# Substitutions in a minibinder for 4-hydroxy-4-methyl-2-oxoglutarate aldolase

The target was 4-hydroxy-4-methyl-2-oxoglutarate aldolase.

Target sequence: MSDTPDLKTADLCDAHSGTPQFQVAEPGFLDYGGRLSFFGPISTVRAPEDNSLVRKALEEPGQGRVLVVDGGGSRRCALVGDVLAALGQKNGWAGVVVNGCIRDAEEVGRTDIGVKALGTHPLKSSKRNEGQRDVEVRFAGVTFVPGHHLYADADGIVTSQQALR

Starting binder sequence: MSEEEIEKTIEEFEKLVDEKLKKIRKVASKEELSKEDYLEIFSIVQSAIRIWLKYHNKTKNEKILKALRKKHKEVMKLYNEIVERLQ

Predicted structure:
Amino acid sequence: MSDTPDLKTADLCDAHSGTPQFQVAEPGFLDYGGRLSFFGPISTVRAPEDNSLVRKALEEPGQGRVLVVDGGGSRRCALVGDVLAALGQKNGWAGVVVNGCIRDAEEVGRTDIGVKALGTHPLKSSKRNEGQRDVEVRFAGVTFVPGHHLYADADGIVTSQQALR
Amino acid sequence: MSEEEIEKTIEEFEKLVDEKLKKIRKVASKEELSKEDYLEIFSIVQSAIRIWLKYHNKTKNEKILKALRKKHKEVMKLYNEIVERLQ
Repeated sequence: MSDTPDLKTADLCDAHSGTPQFQVAEPGFLDYGGRLSFFGPISTVRAPEDNSLVRKALEEPGQGRVLVVDGGGSRRCALVGDVLAALGQKNGWAGVVVNGCIRDAEEVGRTDIGVKALGTHPLKSSKRNEGQRDVEVRFAGVTFVPGHHLYADADGIVTSQQALR
Repeated sequence: MSEEEIEKTIEEFEKLVDEKLKKIRKVASKEELSKEDYLEIFSIVQSAIRIWLKYHNKTKNEKILKALRKKHKEVMKLYNEIVERLQ
């Protein structure tokens, strides 16, 4: 019996590697969320140690999207914690990919949402309404474009201009 | 859940993660770590985190959760120290 098709980024790479607009992220993002495989259309936030726009994005109906948060790789504060992970899950976001740190790992791990991040940090980020929403962001060798598609599992993160599932 | 089942769960979990920690420490014992060493350590850390999540999501028992928190902290502390060495 198979209730849900398995998503495997390795299979997507076998089928699409080398084609235009297919990208594979460099490794370095650990799983923190309770959902270990996730995918959806991309929405972005550039978050300069300030998670105001991350919160505002997750307050929206997620509609199965993945929020890509470019924190510049900062390990000085957390951009996502238990409240924001729960908010994203409540509002129907499939996942959050953080180029930076999260906190409240125990609570985040119990939340049915995908969360990938570089690590953890106990300090919260600023709330000064800084950053940009739905701009292209680039990290891990990938340009994340709003409206393109992201797929994630234990092996990594891939993106494509066209939906692959 | 009996006290015996609790202790058995903790022992199983700790054994799995301690094996990962031992491997990480062995790779990290080199004076200089190559990019390949870093990737190997990352892979082992990812495996340990996934084991931790699996156990964490199956229980609300406070004794088990305490053991899980101790090992998670140990894994993350070691990993963060290693990442800083590679910067």

All structures and binding changes here were computed, not measured, and reflect how a structure prediction model rated each variant's interface.

## Asn57Gln

Predicted affinity was higher with Asn57Gln, in the binder's second helix. Asn57 had only grazed the target's Gly34, Gly109 and Arg110, whereas glutamine hydrogen-bonded to the backbones of both glycines. Glutamine carries the same amide one methylene farther out, so the gain probably came from reach. This mutant replaced the starting design as the reference, the best design so far, on which each new mutant was built.

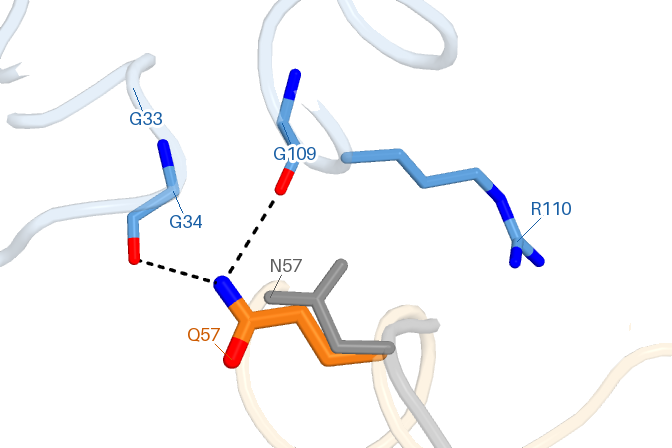
Asn57Gln, with the old side chain gray, the new one orange, and the target's Gly33, Gly34, Gly109 and Arg110 blue. Only one of the repeated predictions is pictured each time, with dashes for its possible hydrogen bonds; the description keeps to bonds found in a majority of the models.

## Trp52Leu

Computed binding went down sharply with Trp52Leu, also in helix 2. Trp52 had rested against the target's Glu106, and with leucine there the binder could not be placed reliably. The broad indole ring may supply a surface that leucine cannot match, although there were no trustworthy new contacts to compare. Trp52 stayed.

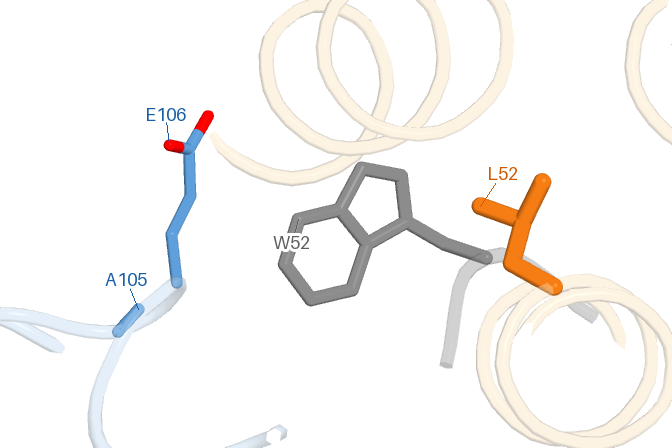
Trp52Leu beside the target's Ala105 and Glu106.

## His56Asn

The helix 2 mutant His56Asn outperformed the reference in silico. Histidine had lain against the target's Glu106 and Arg110, hydrogen-bonding to the arginine through both side chain and backbone. Asparagine kept the Glu106 packing and the bond from its own backbone, but its side chain now bonded to the backbone of Glu106.

Elsewhere, binder Trp52 gained contact with target Ala105, while binder Gln57 lost its bond to Gly34 and binder Arg69 its packing against Glu106. A compact amide may fit this target helix well enough to outweigh those losses. The substitution was carried forward.

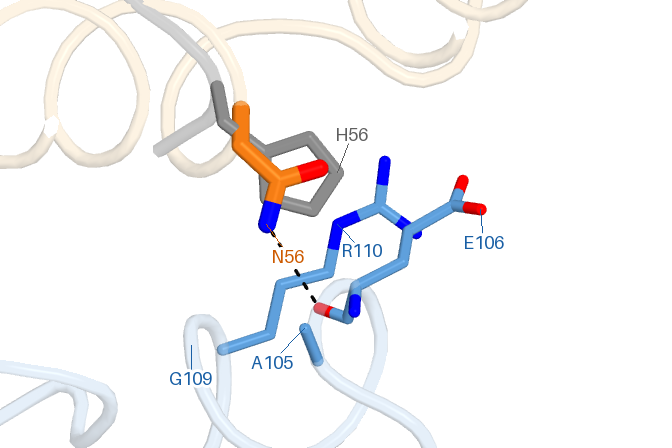
His56Asn with target residues Ala105, Glu106, Gly109 and Arg110.

## Asn56Phe

At the same position, Asn56Phe was computed to be unfavorable. The ring packed against the target's Glu106 and Arg110, but could not replace asparagine's hydrogen bond to the Glu106 backbone. Binder Trp52 also lost target Ala105, while binder Ile49 gained target Leu30. The added packing apparently did not repay the lost polar contact, and Asn56 was retained.

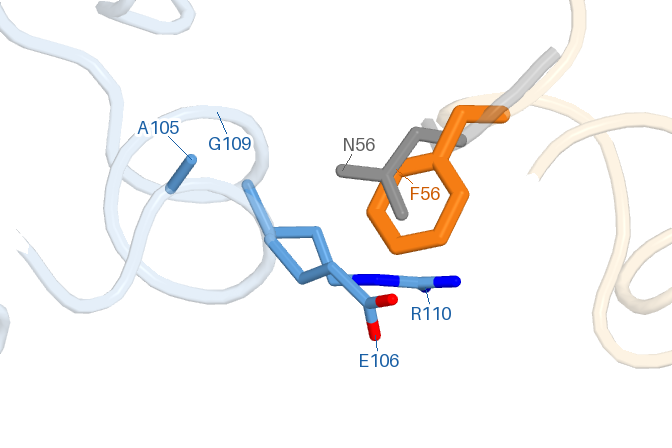
Asn56Phe near the target's Glu106 and Arg110.

## Met76Lys

Computed binding went up with Met76Lys, in helix 3. Methionine had touched the target's Leu30; lysine instead hydrogen-bonded to both the backbone and side chain of Thr120, in a target loop. Binder Asn56 also gained a side-chain bond to target Arg110. Lysine's flexible chain ends in a hydrogen-bond donor, which plausibly suits the oxygen atoms of this loop. This mutant became the reference.

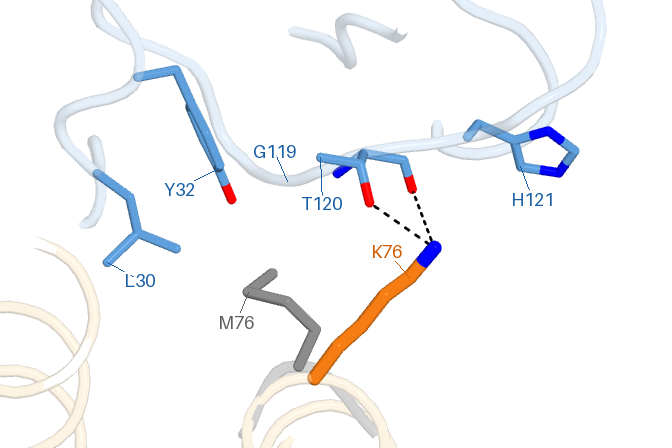
Met76Lys among target residues Leu30, Tyr32, Gly119, Thr120 and His121.

## Val45Thr

Val45Thr, in helix 2, left predicted affinity about the same. Both side chains sat against the target's Leu30. Threonine has nearly the shape of valine, with a hydroxyl replacing a methyl group, which may explain why the contact survived. The reference kept Val45.

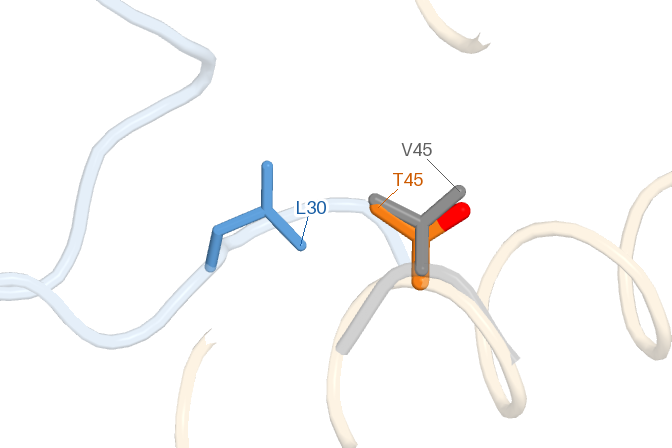
Val45Thr next to the target's Leu30.

## Asn56Asp

Predicted affinity was far lower with Asn56Asp. Asparagine had bonded to the target's Glu106 backbone and to Arg110, but the mutant gave no dependable binding arrangement. Aspartate is similar in size, yet when charged it cannot donate a hydrogen bond to a backbone carbonyl. That deficit, perhaps with repulsion from Glu106, is a likely explanation. The substitution was dropped.

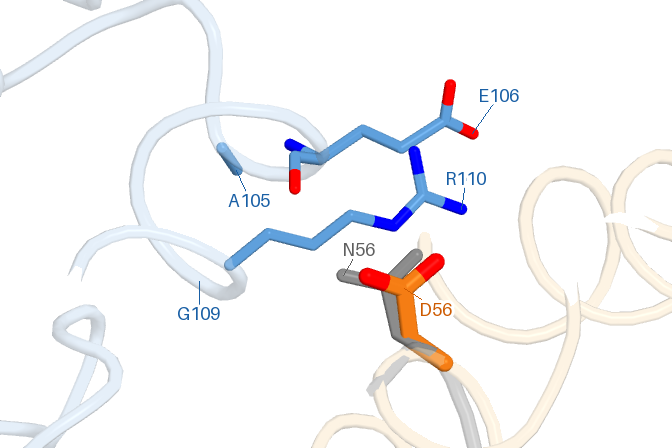
Asn56Asp laid onto the reference's pose, with the target's Glu106 and Arg110.

## Gln57Leu

The Gln57Leu mutant underperformed in silico. Glutamine's hydrogen bond to the backbone of target Gly109 disappeared, and leucine made only glancing contact with Gly109 and Arg110. Together with the original asparagine, this suggested that position 57 needs both length and a polar tip. Gln57 remained.

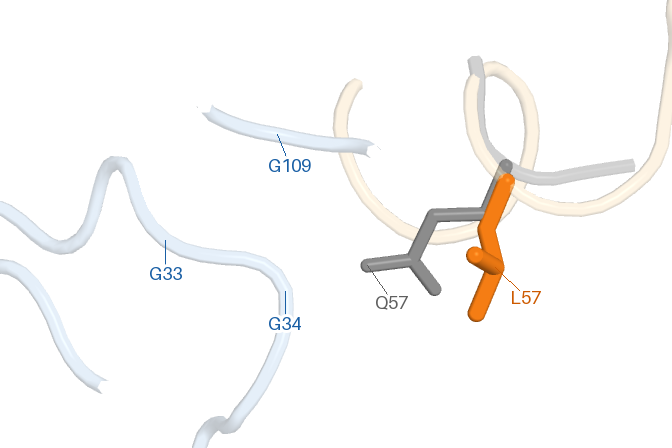
Gln57Leu beside target residues Gly33, Gly34 and Gly109.

## His72Phe

His72Phe, in helix 3, was computed to be favorable. Histidine had scarcely reached the target's Ala105, whereas phenylalanine settled against Tyr32, Ala105 and Thr120. These residues offer an aromatic ring and methyl groups, a surface that probably suits the larger, less polar ring. Phe72 joined the reference.

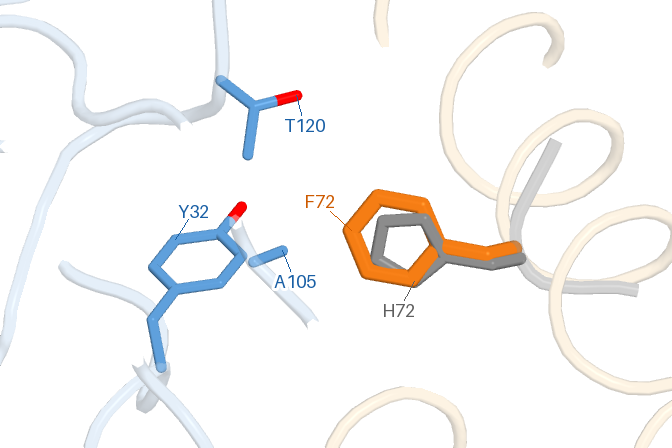
His72Phe with the target's Tyr32, Ala105 and Thr120.

## Arg50Trp

Computed binding was essentially unchanged by Arg50Trp, in helix 2. Arginine's salt bridge with target Asp31 became a hydrogen bond from tryptophan, and both residues packed against the target's Leu36 and Ala154. Binder Gln46 lost a bond to the Ala154 backbone. Positive charge therefore seemed dispensable here when a large hydrogen-bond donor took its place. Arg50 was kept.

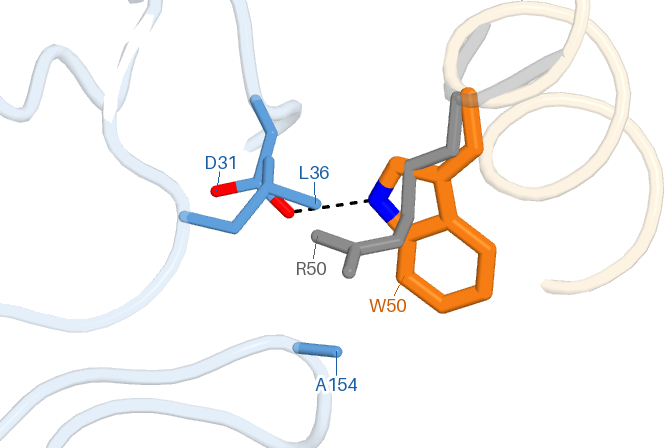
Arg50Trp among the target's Asp31, Leu36 and Ala154.

## Asn56Glu

Asn56Glu was computed to be strongly unfavorable. Where asparagine had bonded to the target's Glu106 backbone and Arg110, the mutant's placement was too uncertain to assign contacts. Glutamate's extra length did not remedy the loss seen with aspartate, suggesting that a carboxylate is poorly suited here despite the nearby arginine. The reference was unchanged.

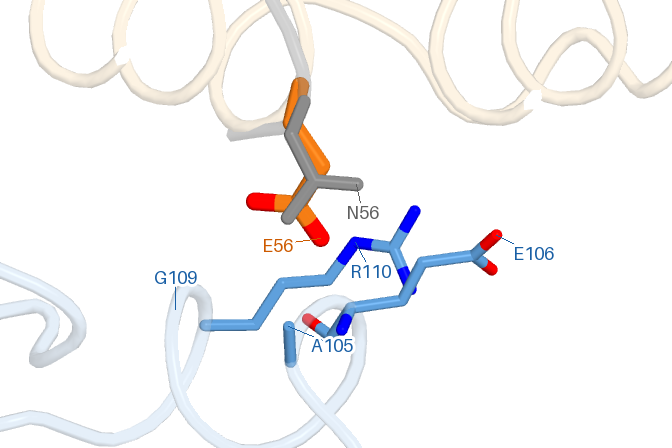
Asn56Glu superimposed on the reference's pose, near the target's Glu106 and Arg110.

## Arg69His

With Arg69His, in helix 3, predicted affinity was lower. In the reference, arginine lay against the target's Glu106 and formed a salt bridge with it. Histidine, shorter and mostly neutral, offered only a hydrogen bond to that residue. Losing the charge pair probably accounted for the decline, and Arg69 stayed.

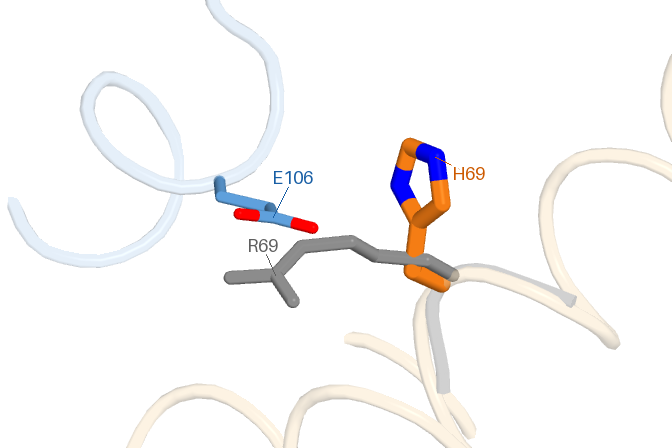
Arg69His beside the target's Glu106.

## Gln46Asn

The helix 2 mutant Gln46Asn roughly matched the reference in silico. Asparagine preserved glutamine's packing against target Leu30 and its hydrogen bonds to the backbone and side chain of Asp31, but gave up the Asp31 packing and the Ala154 backbone bond. Binder Ile49 replaced Val45 against Leu30. The preserved contacts may be the ones that matter most at this position. Gln46 was retained.

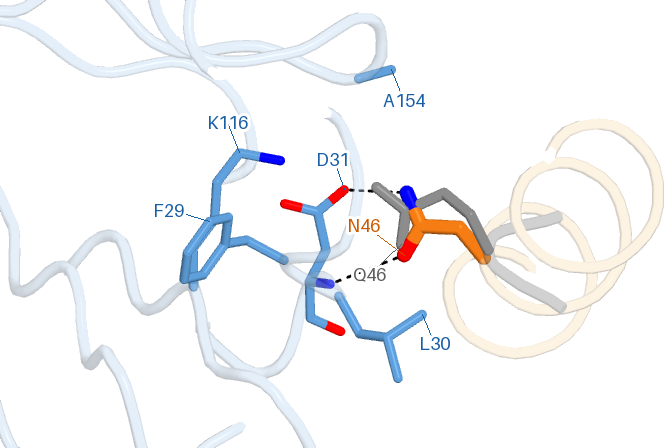
Gln46Asn with target residues Phe29, Leu30, Asp31, Lys116 and Ala154.

## Leu53His

Computed binding went down with Leu53His, in helix 2. Leucine had packed against the target's Asp31 and Gly109; histidine instead bonded to the Asp31 backbone and leaned on Tyr32. Binder Ile49 gained contact with Leu30 and Tyr32, and binder Gln57 regained its Gly34 bond, while binder Arg50 and Arg69 lost packing against target Leu36 and Glu106, respectively. These mixed changes did not clearly explain the result. Leu53 remained.

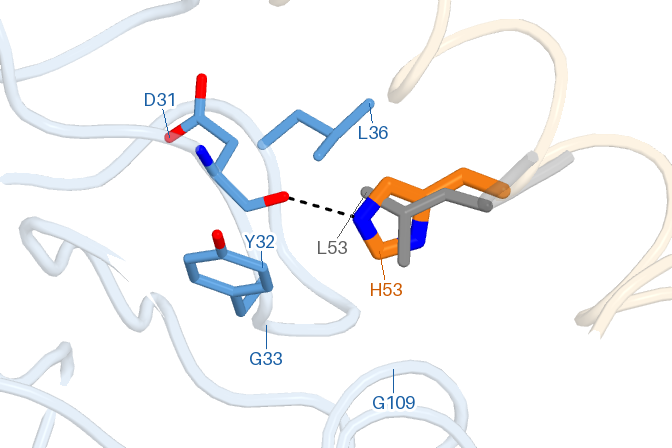
Leu53His among the target's Asp31, Tyr32, Gly33, Leu36 and Gly109.

## Arg69Asn

Arg69Asn underperformed the reference by a wide margin in silico. Asparagine still touched target Glu106 and hydrogen-bonded to it, but the salt bridge was gone. Packing against target Thr120 also shifted from binder Phe72 to Lys76. As with histidine, the missing charge was a likely cause, though the contacts did not explain why this loss was larger. The substitution was not kept.

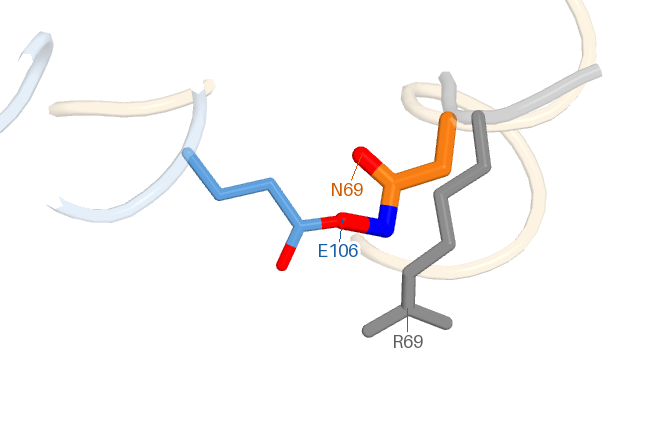
Arg69Asn next to the target's Glu106.

## The best design

The highest-ranked design combined Asn57Gln, His56Asn, Met76Lys and His72Phe. Its predicted affinity was far higher than that of the starting design, and its interface was modelled with confidence.

Final binder sequence: MSEEEIEKTIEEFEKLVDEKLKKIRKVASKEELSKEDYLEIFSIVQSAIRIWLKYNQKTKNEKILKALRKKFKEVKKLYNEIVERLQ

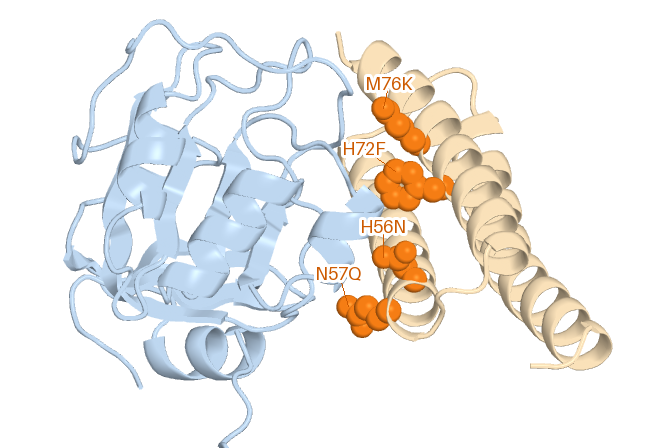
The whole final complex, with the target pale blue, the binder pale orange, and side chains that differ from the start as orange spheres.

## What this target wants from a binder

Along the target helix bearing Glu106, Gly109 and Arg110, the predictions favored a broad aromatic side chain at binder position 52, a short neutral amide at 56, a longer amide at 57 and a long, positively charged side chain at 69. Around the target's Tyr32 and Thr120, they favored a nonpolar ring at 72 and a flexible donor, lysine, at 76.

The target loop from Pro27 to Asp31 was covered by binder Leu39, Phe42 and Tyr79, which were never varied, together with positions 45, 46, 50 and 53. Leucine was preferred to histidine at 53. The others accepted alternatives with similar contacts: a small branched residue at 45, an amide at 46 and a large hydrogen-bond donor at 50.

The predictions argued most strongly against acidic residues at 56, shrinking Trp52 to leucine and replacing Arg69 with asparagine. They also disfavored histidine at 69, and nonpolar side chains at 56 or 57, where the preferred amides hydrogen-bonded to the target's backbone.